Engineer: The target is a DinB family protein from Halalkalibacter oceani: MALVPFSYARKAILQVVTSIDEDKLDFVPAGFANSIRWNVGHLLVIADRNLRHAANYQPVVPDHYTSFFDMGTAPAQWTDEPPSTADLIKYAEAQLEAVERISANGCDLPLAKTFNLRGTTFTTLSDLLGFLSYHEGLHLGACKLIKKNAGA

The starting binder is a nanobody: QVQLVESGGGLVQAGGSLRLSCAVSGRTLDIGFMGWFRQAPGKEREFVATIAWEVGNALYADSVKGRFTISRDTAKNMVFLQMNSLKIEDTALYYCAVGFDFHPLYLFSAEEYDYWGQGTQVTVSS

Structure prediction before any mutation:
Amino acid sequence: MALVPFSYARKAILQVVTSIDEDKLDFVPAGFANSIRWNVGHLLVIADRNLRHAANYQPVVPDHYTSFFDMGTAPAQWTDEPPSTADLIKYAEAQLEAVERISANGCDLPLAKTFNLRGTTFTTLSDLLGFLSYHEGLHLGACKLIKKNAGA
Amino acid sequence: QVQLVESGGGLVQAGGSLRLSCAVSGRTLDIGFMGWFRQAPGKEREFVATIAWEVGNALYADSVKGRFTISRDTAKNMVFLQMNSLKIEDTALYYCAVGFDFHPLYLFSAEEYDYWGQGTQVTVSS
Repeated sequence: MALVPFSYARKAILQVVTSIDEDKLDFVPAGFANSIRWNVGHLLVIADRNLRHAANYQPVVPDHYTSFFDMGTAPAQWTDEPPSTADLIKYAEAQLEAVERISANGCDLPLAKTFNLRGTTFTTLSDLLGFLSYHEGLHLGACKLIKKNAGA
Repeated sequence: QVQLVESGGGLVQAGGSLRLSCAVSGRTLDIGFMGWFRQAPGKEREFVATIAWEVGNALYADSVKGRFTISRDTAKNMVFLQMNSLKIEDTALYYCAVGFDFHPLYLFSAEEYDYWGQGTQVTVSS
């Protein structure tokens, strides 16, 4: 079931967040554009946006998160305090619970709204969760590299 | 099968302004980021600005923040760089670049961009 990889990936990134010192969540290695905090927030924003295509999904992430974490943002440009670690964890868990609820009767269900991304058509919840699990994996990899560079 | 053509360079006095344009042709459906880099004589090519194509969010090198603005027109496949309050140290050959990676680790590095224009010269005089 496509839910299992998504849940696994979400839990893995939360383990990285809880295993590193708070003052290192905002570290940006030389040559990198972003931080662990940014990568976690980015996962939430992108997942919330794409999950709007699923039937019965209610967005979980506060709207203002896009100004911090959308594609083309970076910690170096933040003019206000970013969302706290506690809030990021809270919404990451709430979003996983929301995904679990819409998946309760299986993932073969059609999306409420099909969409195309880079020439690939997404028609089922399983297609969408597969993509989101891939996306989680990319940003988990980035977080592991940042953590290694931070000496944590 | 991507071509980028810059225009708008020239000679300008310090404190002046210029607007650079870059037209993109060929493969344009899956652009991730478009950026501007510059290279002064005897120096390495350096990052100036980049824009996330779909959403329009922009990032800038510290040396140009507040003076330069990157923008794009997705209907015309163009990217622009508005350069205000120009300084002598802004003198360089300015390159437009396009990247197809949606999740680049090193967004400020030239390596993350797949195709490049020929460059347009900007010369700032005292």

Where do they meet?

Analyst: Numbering runs sequentially along each chain, without an antibody scheme. The binder's CDR1 and CDR2 loops cover the target's Met71 to Gln77 stretch. CDR3 reaches target loop residues Phe32, Ala33 and Arg118, and helical His135, Leu138 and Ala142. All structures and effects on binding here are computed, not measured.

Engineer: The first swap is binder Tyr106 to Met, in CDR3, where the tyrosine rests on target Phe32. Would that variant lose grip?

Analyst: No, its predicted grip tightens, and it becomes the current lead. Met106 touches target Gly31 and Phe32, while binder Leu105 gains target Phe32 and binder Leu107 gains target Ala33. A flexible side chain probably lets these loops settle closer together.

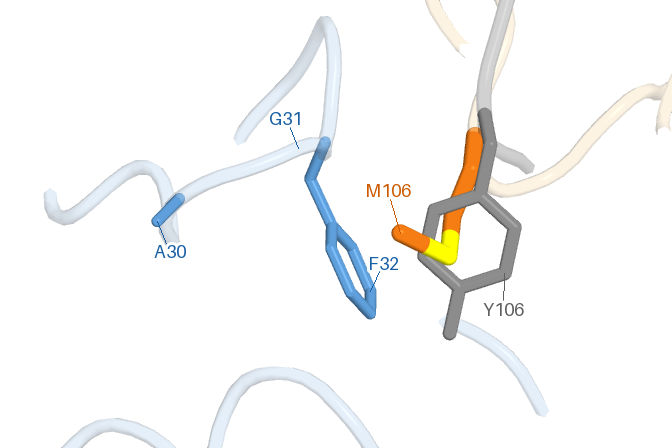
Tyr106 to Met, with the old side chain gray, the new one orange, and target Ala30, Gly31 and Phe32 blue. Each close-up shows one of several predicted models, with close polar atoms joined by dashes; a bond that most other predictions lack is treated as absent in the text.

Engineer: I'm deciding whether to order His103 to Phe. This CDR3 histidine touches target His135 and Leu138 and hydrogen-bonds to His139. Better or worse than the current lead?

Analyst: Neither; predicted binding is about the same, so histidine stays. Phenylalanine keeps both packing partners but loses the hydrogen bond, which its greasier ring may offset.

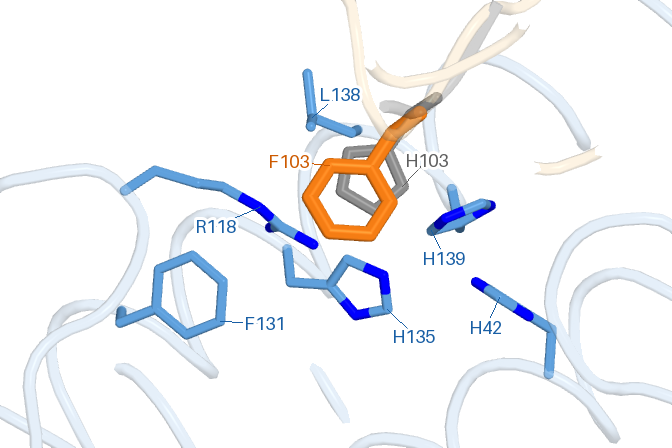
His103 to Phe beside target His135, Leu138 and His139.

Engineer: In CDR1, Phe33 touches target Met71 and Gly72. In CDR2, Leu59 lies along target Gly72, Thr73, Ala74 and Gln77. Any binding benefit from Phe33 to Met with Leu59 to Phe?

Analyst: None. The pair is a large predicted liability and is dropped. No reliable binding arrangement emerges, so contacts cannot say which swap is responsible.

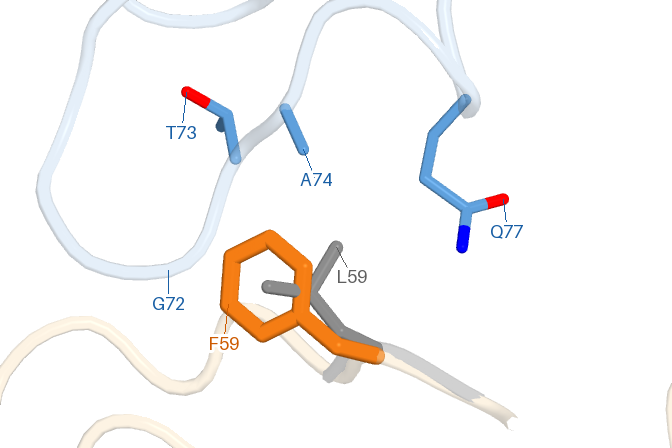
Leu59 to Phe, laid onto the earlier design's pose, near target Gly72, Thr73, Ala74 and Gln77.

Engineer: How does binding shift, if at all, with Phe33 to Asp, Phe102 to Pro and Phe108 to Trp? Phe33 meets target Met71 and Gly72; in CDR3, Phe102 meets target Met71 and Arg118, and Phe108 meets target Ala33.

Analyst: It shifts sharply downward in the prediction, so the current lead stands. Asp33 finds no stable partner, Pro102 keeps only target Arg118, and Trp108 adds nothing new. The binder gains backbone hydrogen bonds to Arg118, but its Glu54 loses a salt bridge there. Removing two rings from around target Met71 is a plausible cost.

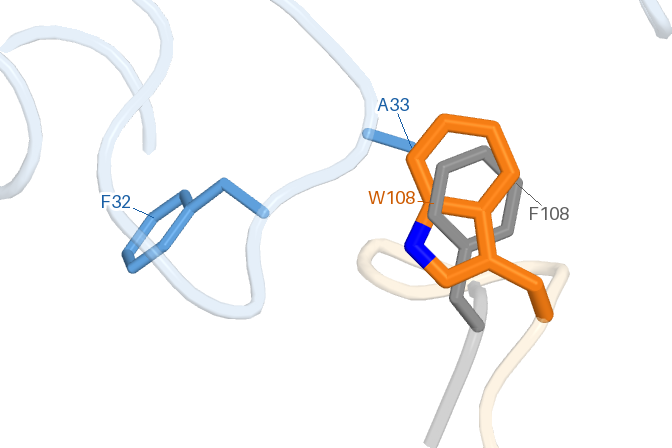
Phe108 to Trp beside target Phe32 and Ala33.

Engineer: Take Phe33 to Asp, Val55 to Leu in CDR2, and Phe102 to Ile. All three old residues touch target Met71. Would the binder lose grip?

Analyst: Yes, its modelled grip loosens greatly, and none is kept. The complex is too uncertain to read, though a charge at position 33 probably suits methionine's greasy surface poorly.

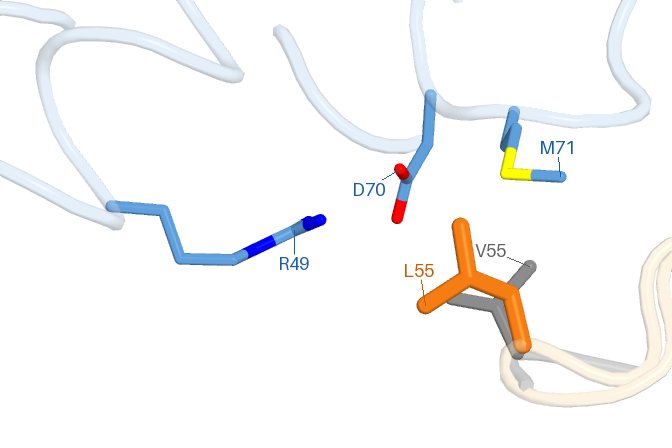
Val55 to Leu, laid onto the earlier design's pose, near target Arg49, Asp70 and Met71.

Engineer: In CDR2, Asn57 hydrogen-bonds to the backbone of target Met71 and touches Gly72. Is Asn57 to His better or worse?

Analyst: Far worse; predicted binding drops, and asparagine stays. This swap alone leaves the binder without a dependable placement. The bulkier ring likely cannot reproduce the small amide's hydrogen bond in that space.

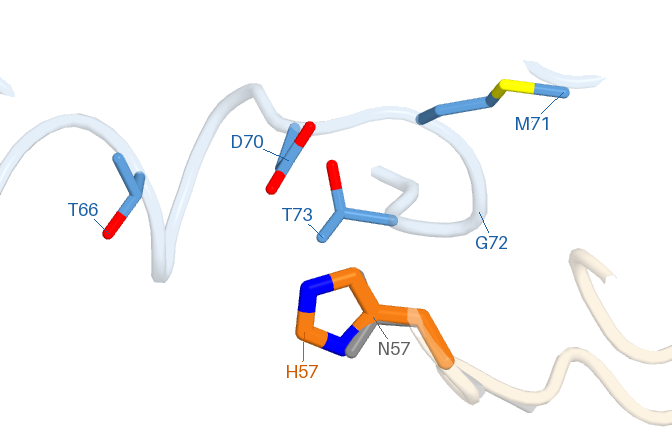
Asn57 to His near target Asp70, Met71 and Gly72.

Engineer: Any benefit from Phe33 to Leu with His103 to Tyr? The first sits on target Met71 and Gly72, the second by target His135, Leu138 and His139.

Analyst: None; they are a heavy computed liability and are discarded. Tyr103 reaches target Ile46, Phe131 and His135 but lacks the His139 bond, and Leu33 makes no lasting contact. Leucine may be too short to replace the ring, although either swap could contribute.

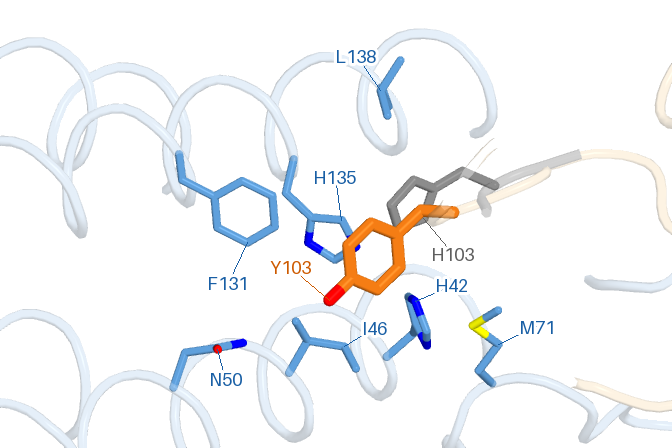
His103 to Tyr among target Ile46, Phe131, His135 and Leu138.

Engineer: Asn57 and His103 hydrogen-bond to target Met71 and His139, respectively. Could you tell me how binding shifts with Asn57 to Thr plus His103 to Ala?

Analyst: Steeply downward, as modelled, so neither is kept. There is no trustworthy structure, but both shorter side chains may fall short of their partners.

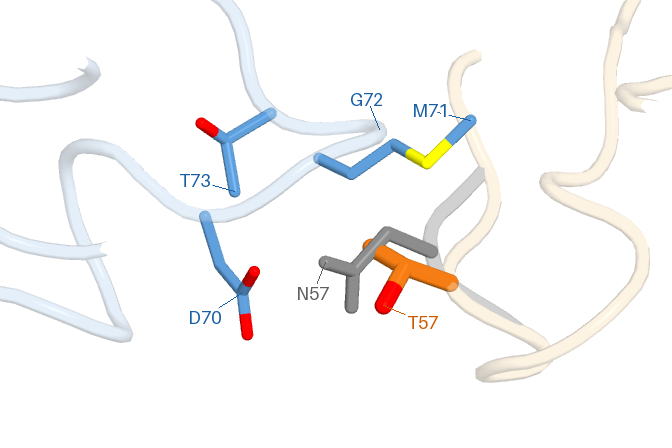
Asn57 to Thr near target Met71, Gly72 and Thr73.

Engineer: In CDR1, Asp30 touches target Arg118, while Leu59 covers target Gly72 to Ala74 and Gln77. Would Asp30 to Gln with Leu59 to Ser loosen the grip?

Analyst: Yes, the expected grip is much weaker, and the current lead holds. The binder's position is unresolved. Losing a negative charge near arginine could matter, as could losing leucine's packing.

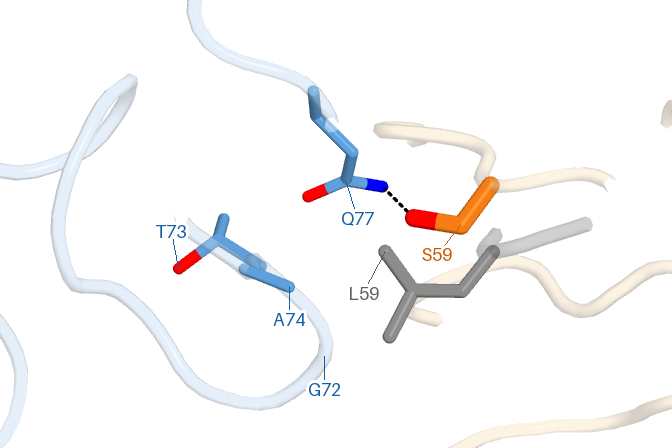
Leu59 to Ser beside target Gly72, Thr73, Ala74 and Gln77.

Engineer: I'm considering Val55 to Thr, Phe102 to Met and His103 to Phe. Val55 touches target Met71, Phe102 target Met71 and Arg118, and His103 target His135, Leu138 and His139. Better or worse?

Analyst: Better; predicted binding improves, making this the current lead. Thr55 still touches target Met71 and adds a hydrogen bond to its backbone. Met102 lies against target Leu117 and Arg118, and Phe103 against target Phe131, His135 and Leu138. Binder Asp30 and Phe100 gain backbone hydrogen bonds to Arg118, though the Glu54 salt bridge goes and binder Phe33 leaves Met71.

Threonine plausibly helps by adding a hydroxyl to valine's shape. Phe103 was neutral alone, however, and the credit belongs to the combination.

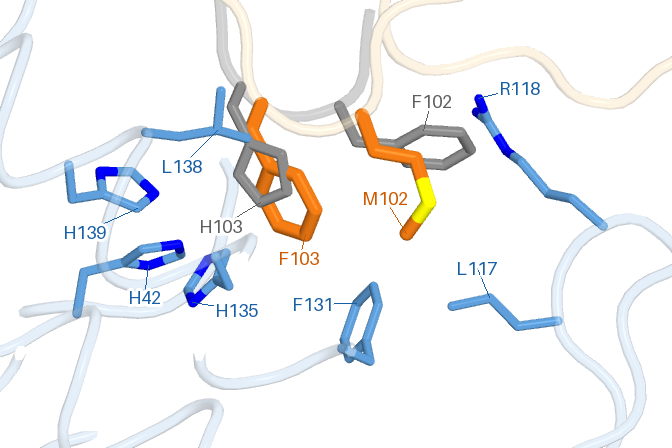
His103 to Phe and Phe102 to Met, with target Leu117, Arg118, Phe131, His135 and Leu138.

Engineer: Any benefit from Ala52 to Leu with Asn57 to Lys? In CDR2, the alanine touches target Met71, and the asparagine bonds to its backbone.

Analyst: None. Predicted binding falls a long way, and both are left behind. No clear docking emerges; longer side chains may crowd this target loop.

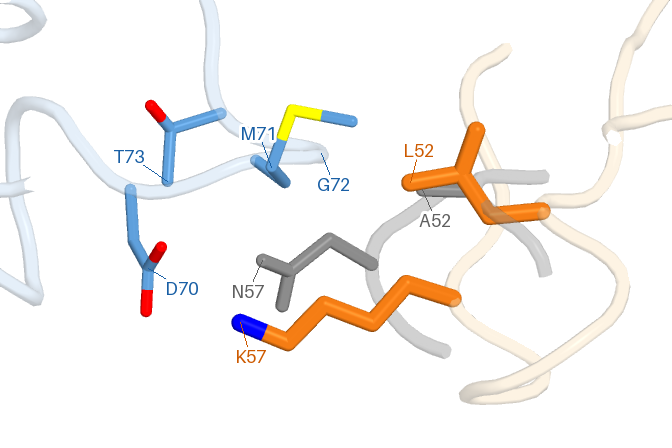
Asn57 to Lys and Ala52 to Leu near target Asp70, Met71 and Gly72.

Engineer: How does binding shift with Leu59 to His and Leu105 to Asp? Leu59 lines the target stretch from Gly72 to Gln77, and Leu105 touches target Phe32 and Ala142.

Analyst: Far downward, by prediction, so both leucines stay. The new contacts are uncertain, but polar replacements probably fit these packing sites poorly.

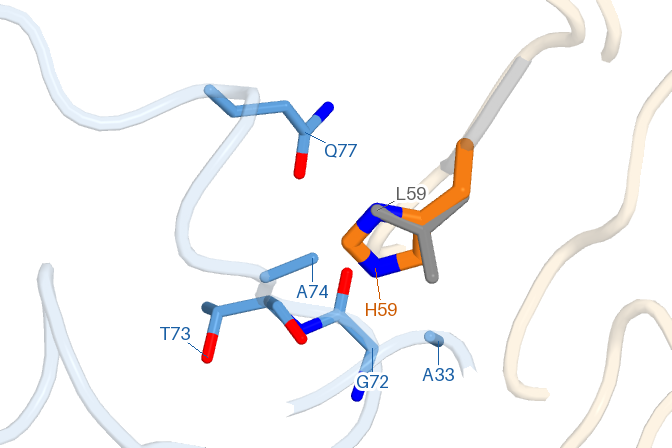
Leu59 to His, laid onto the earlier design's pose, near target Gly72, Ala74 and Gln77.

Engineer: In CDR3, Phe100 bonds through its backbone to target Arg118, which Asp101 only grazes. Would Phe100 to Arg with Asp101 to Glu lose grip?

Analyst: No, the computed grip tightens, and this becomes the current lead. Arg100 keeps the backbone bond, and Glu101 just brushes target Leu138. Binder Phe103 gains target Met71, while binder Asp30 loses its bond to Arg118. These contacts don't clearly explain the gain.

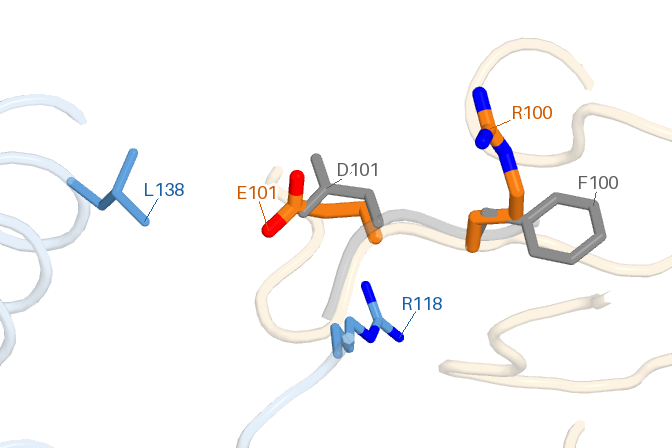
Phe100 to Arg and Asp101 to Glu, with target Arg118 and Leu138.

Engineer: Suppose I order Ile31 to Val, Leu59 to Phe and Phe103 to Met. Ile31, in CDR1, skims target Arg118; Leu59 covers the target's Gly72 patch; Phe103 nestles among target His42, Met71, Phe131, His135 and Leu138. Better or worse?

Analyst: Much worse; expected binding drops, and nothing carries forward. Without a credible complex the cause is unclear, though both variants carrying Phe59 fare badly.

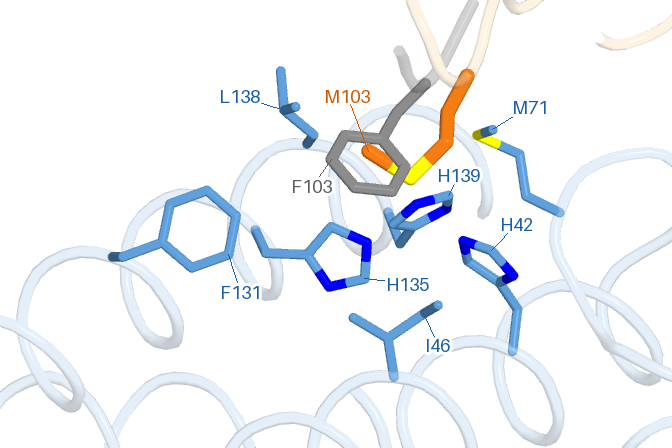
Phe103 to Met among target His42, Met71, Phe131, His135 and Leu138.

Engineer: Phe33 now touches target Gly72, and Leu105 touches target Phe32, Ala142 and Leu145. Any benefit from Phe33 to Leu with Leu105 to Pro?

Analyst: None; it's a major predicted liability, and the current lead remains. Leu33 again lacks a steady partner. Pro105 gains a backbone hydrogen bond to target Asn34 but keeps only Ala142 of the old contacts, and binder Phe103 loses target Leu138. The lost packing seems to outweigh any new bonding.

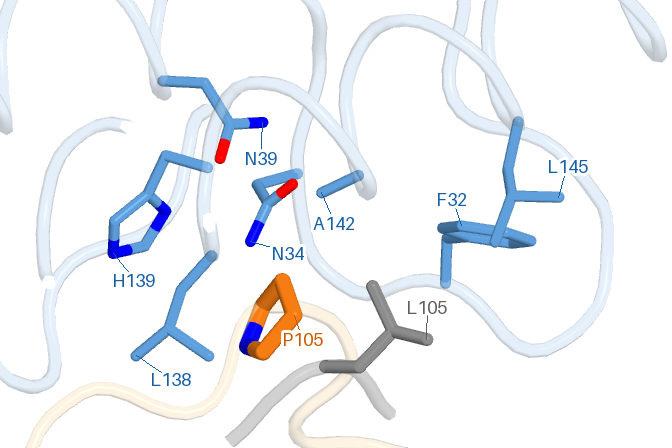
Leu105 to Pro near target Phe32, Asn34, Ala142 and Leu145.

Engineer: Does binding shift with Asp30 to Glu, Gly32 to Ser and Leu59 to Lys? Asp30 contacts target Arg118, binder Gly32 hardly reaches it, and Leu59 occupies the target's Gly72 patch.

Analyst: It shifts strongly downward in the model, so these are set aside. The binder has no convincing placement. Lysine's charge may be unwelcome where leucine packs, but its effect isn't isolated.

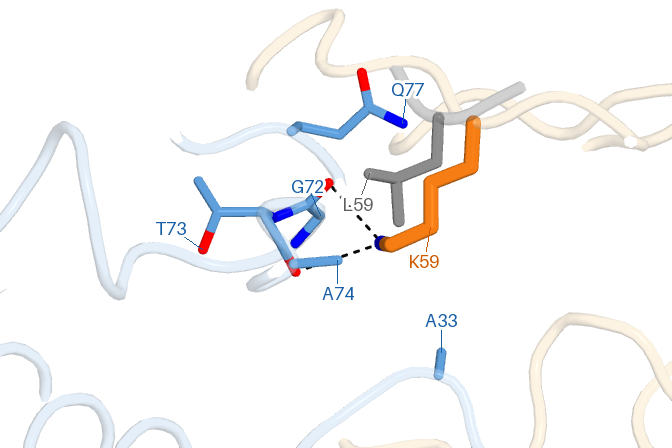
Leu59 to Lys beside target Gly72, Thr73, Ala74 and Gln77.

Engineer: Thr55 touches target Met71 and bonds to its backbone, while Leu59 spans target Gly72 to Ala74 and Gln77. Would Thr55 to Ile with Leu59 to Ser lose grip?

Analyst: Yes, the predicted grip loosens, and neither is adopted. Ile55 touches target Asp70 and Met71 without the hydrogen bond. Ser59 bonds to the backbone of target Gly72 and keeps Gln77, but gives up Thr73 and Ala74. Binder Tyr60 and Lys65 add hydrogen bonds nearby, apparently too little to compensate.

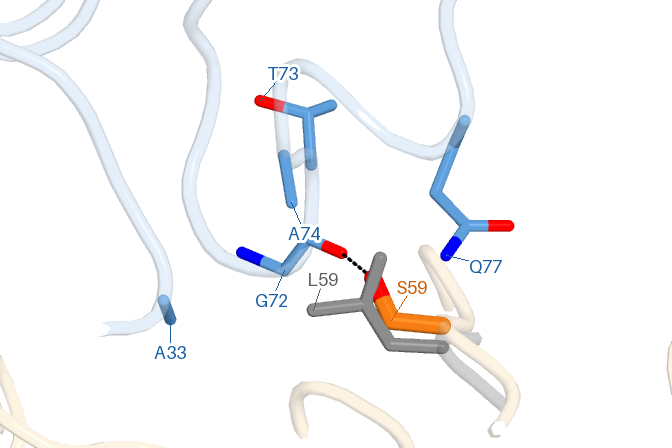
Leu59 to Ser with target Ala33, Gly72, Thr73, Ala74 and Gln77.

Engineer: Which design comes out best overall?

Analyst: The one carrying Val55 to Thr, Phe100 to Arg, Asp101 to Glu, Phe102 to Met, His103 to Phe and Tyr106 to Met: QVQLVESGGGLVQAGGSLRLSCAVSGRTLDIGFMGWFRQAPGKEREFVATIAWETGNALYADSVKGRFTISRDTAKNMVFLQMNSLKIEDTALYYCAVGREMFPLMLFSAEEYDYWGQGTQVTVSS

It is predicted to bind far better than the start, with a confidently modelled interface.

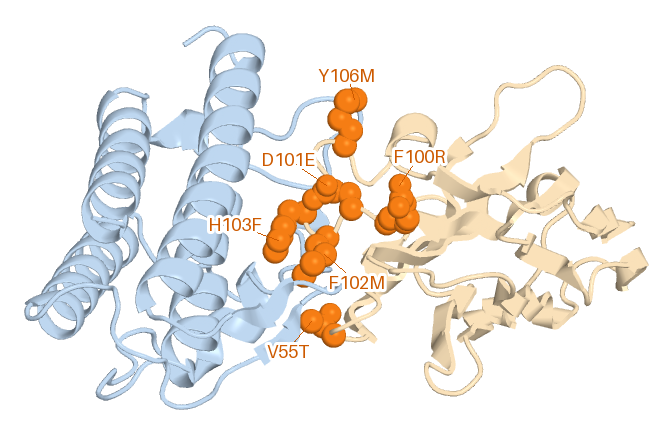
The whole final complex, with the target pale blue, the binder pale orange, and side chains that differ from the start as orange spheres.

Engineer: So what does this target want from a binder?

Analyst: Around the target's Met71 loop, the predictions favor compact side chains that hydrogen-bond to its backbone, binder Asn57 and Thr55, alongside small Ala52, aromatic Phe33 and aliphatic Leu59. Every variant replacing Phe33, Asn57 or Leu59 fares worse, though only Asn57 is changed alone.

In CDR3 they favor hydrophobic packing: Met102 on target Leu117 and Arg118, Phe103 against the target helices, Leu105 between target Phe32 and Ala142, and flexible Met106 on target Gly31 and Phe32. Only Met106 shows a gain by itself; binder Arg100 and Glu101 help as a pair, for unclear reasons.

The predictions argue against crowding position 57, removing the ring at 33, or trading the leucines at 59 and 105 for polar or charged residues.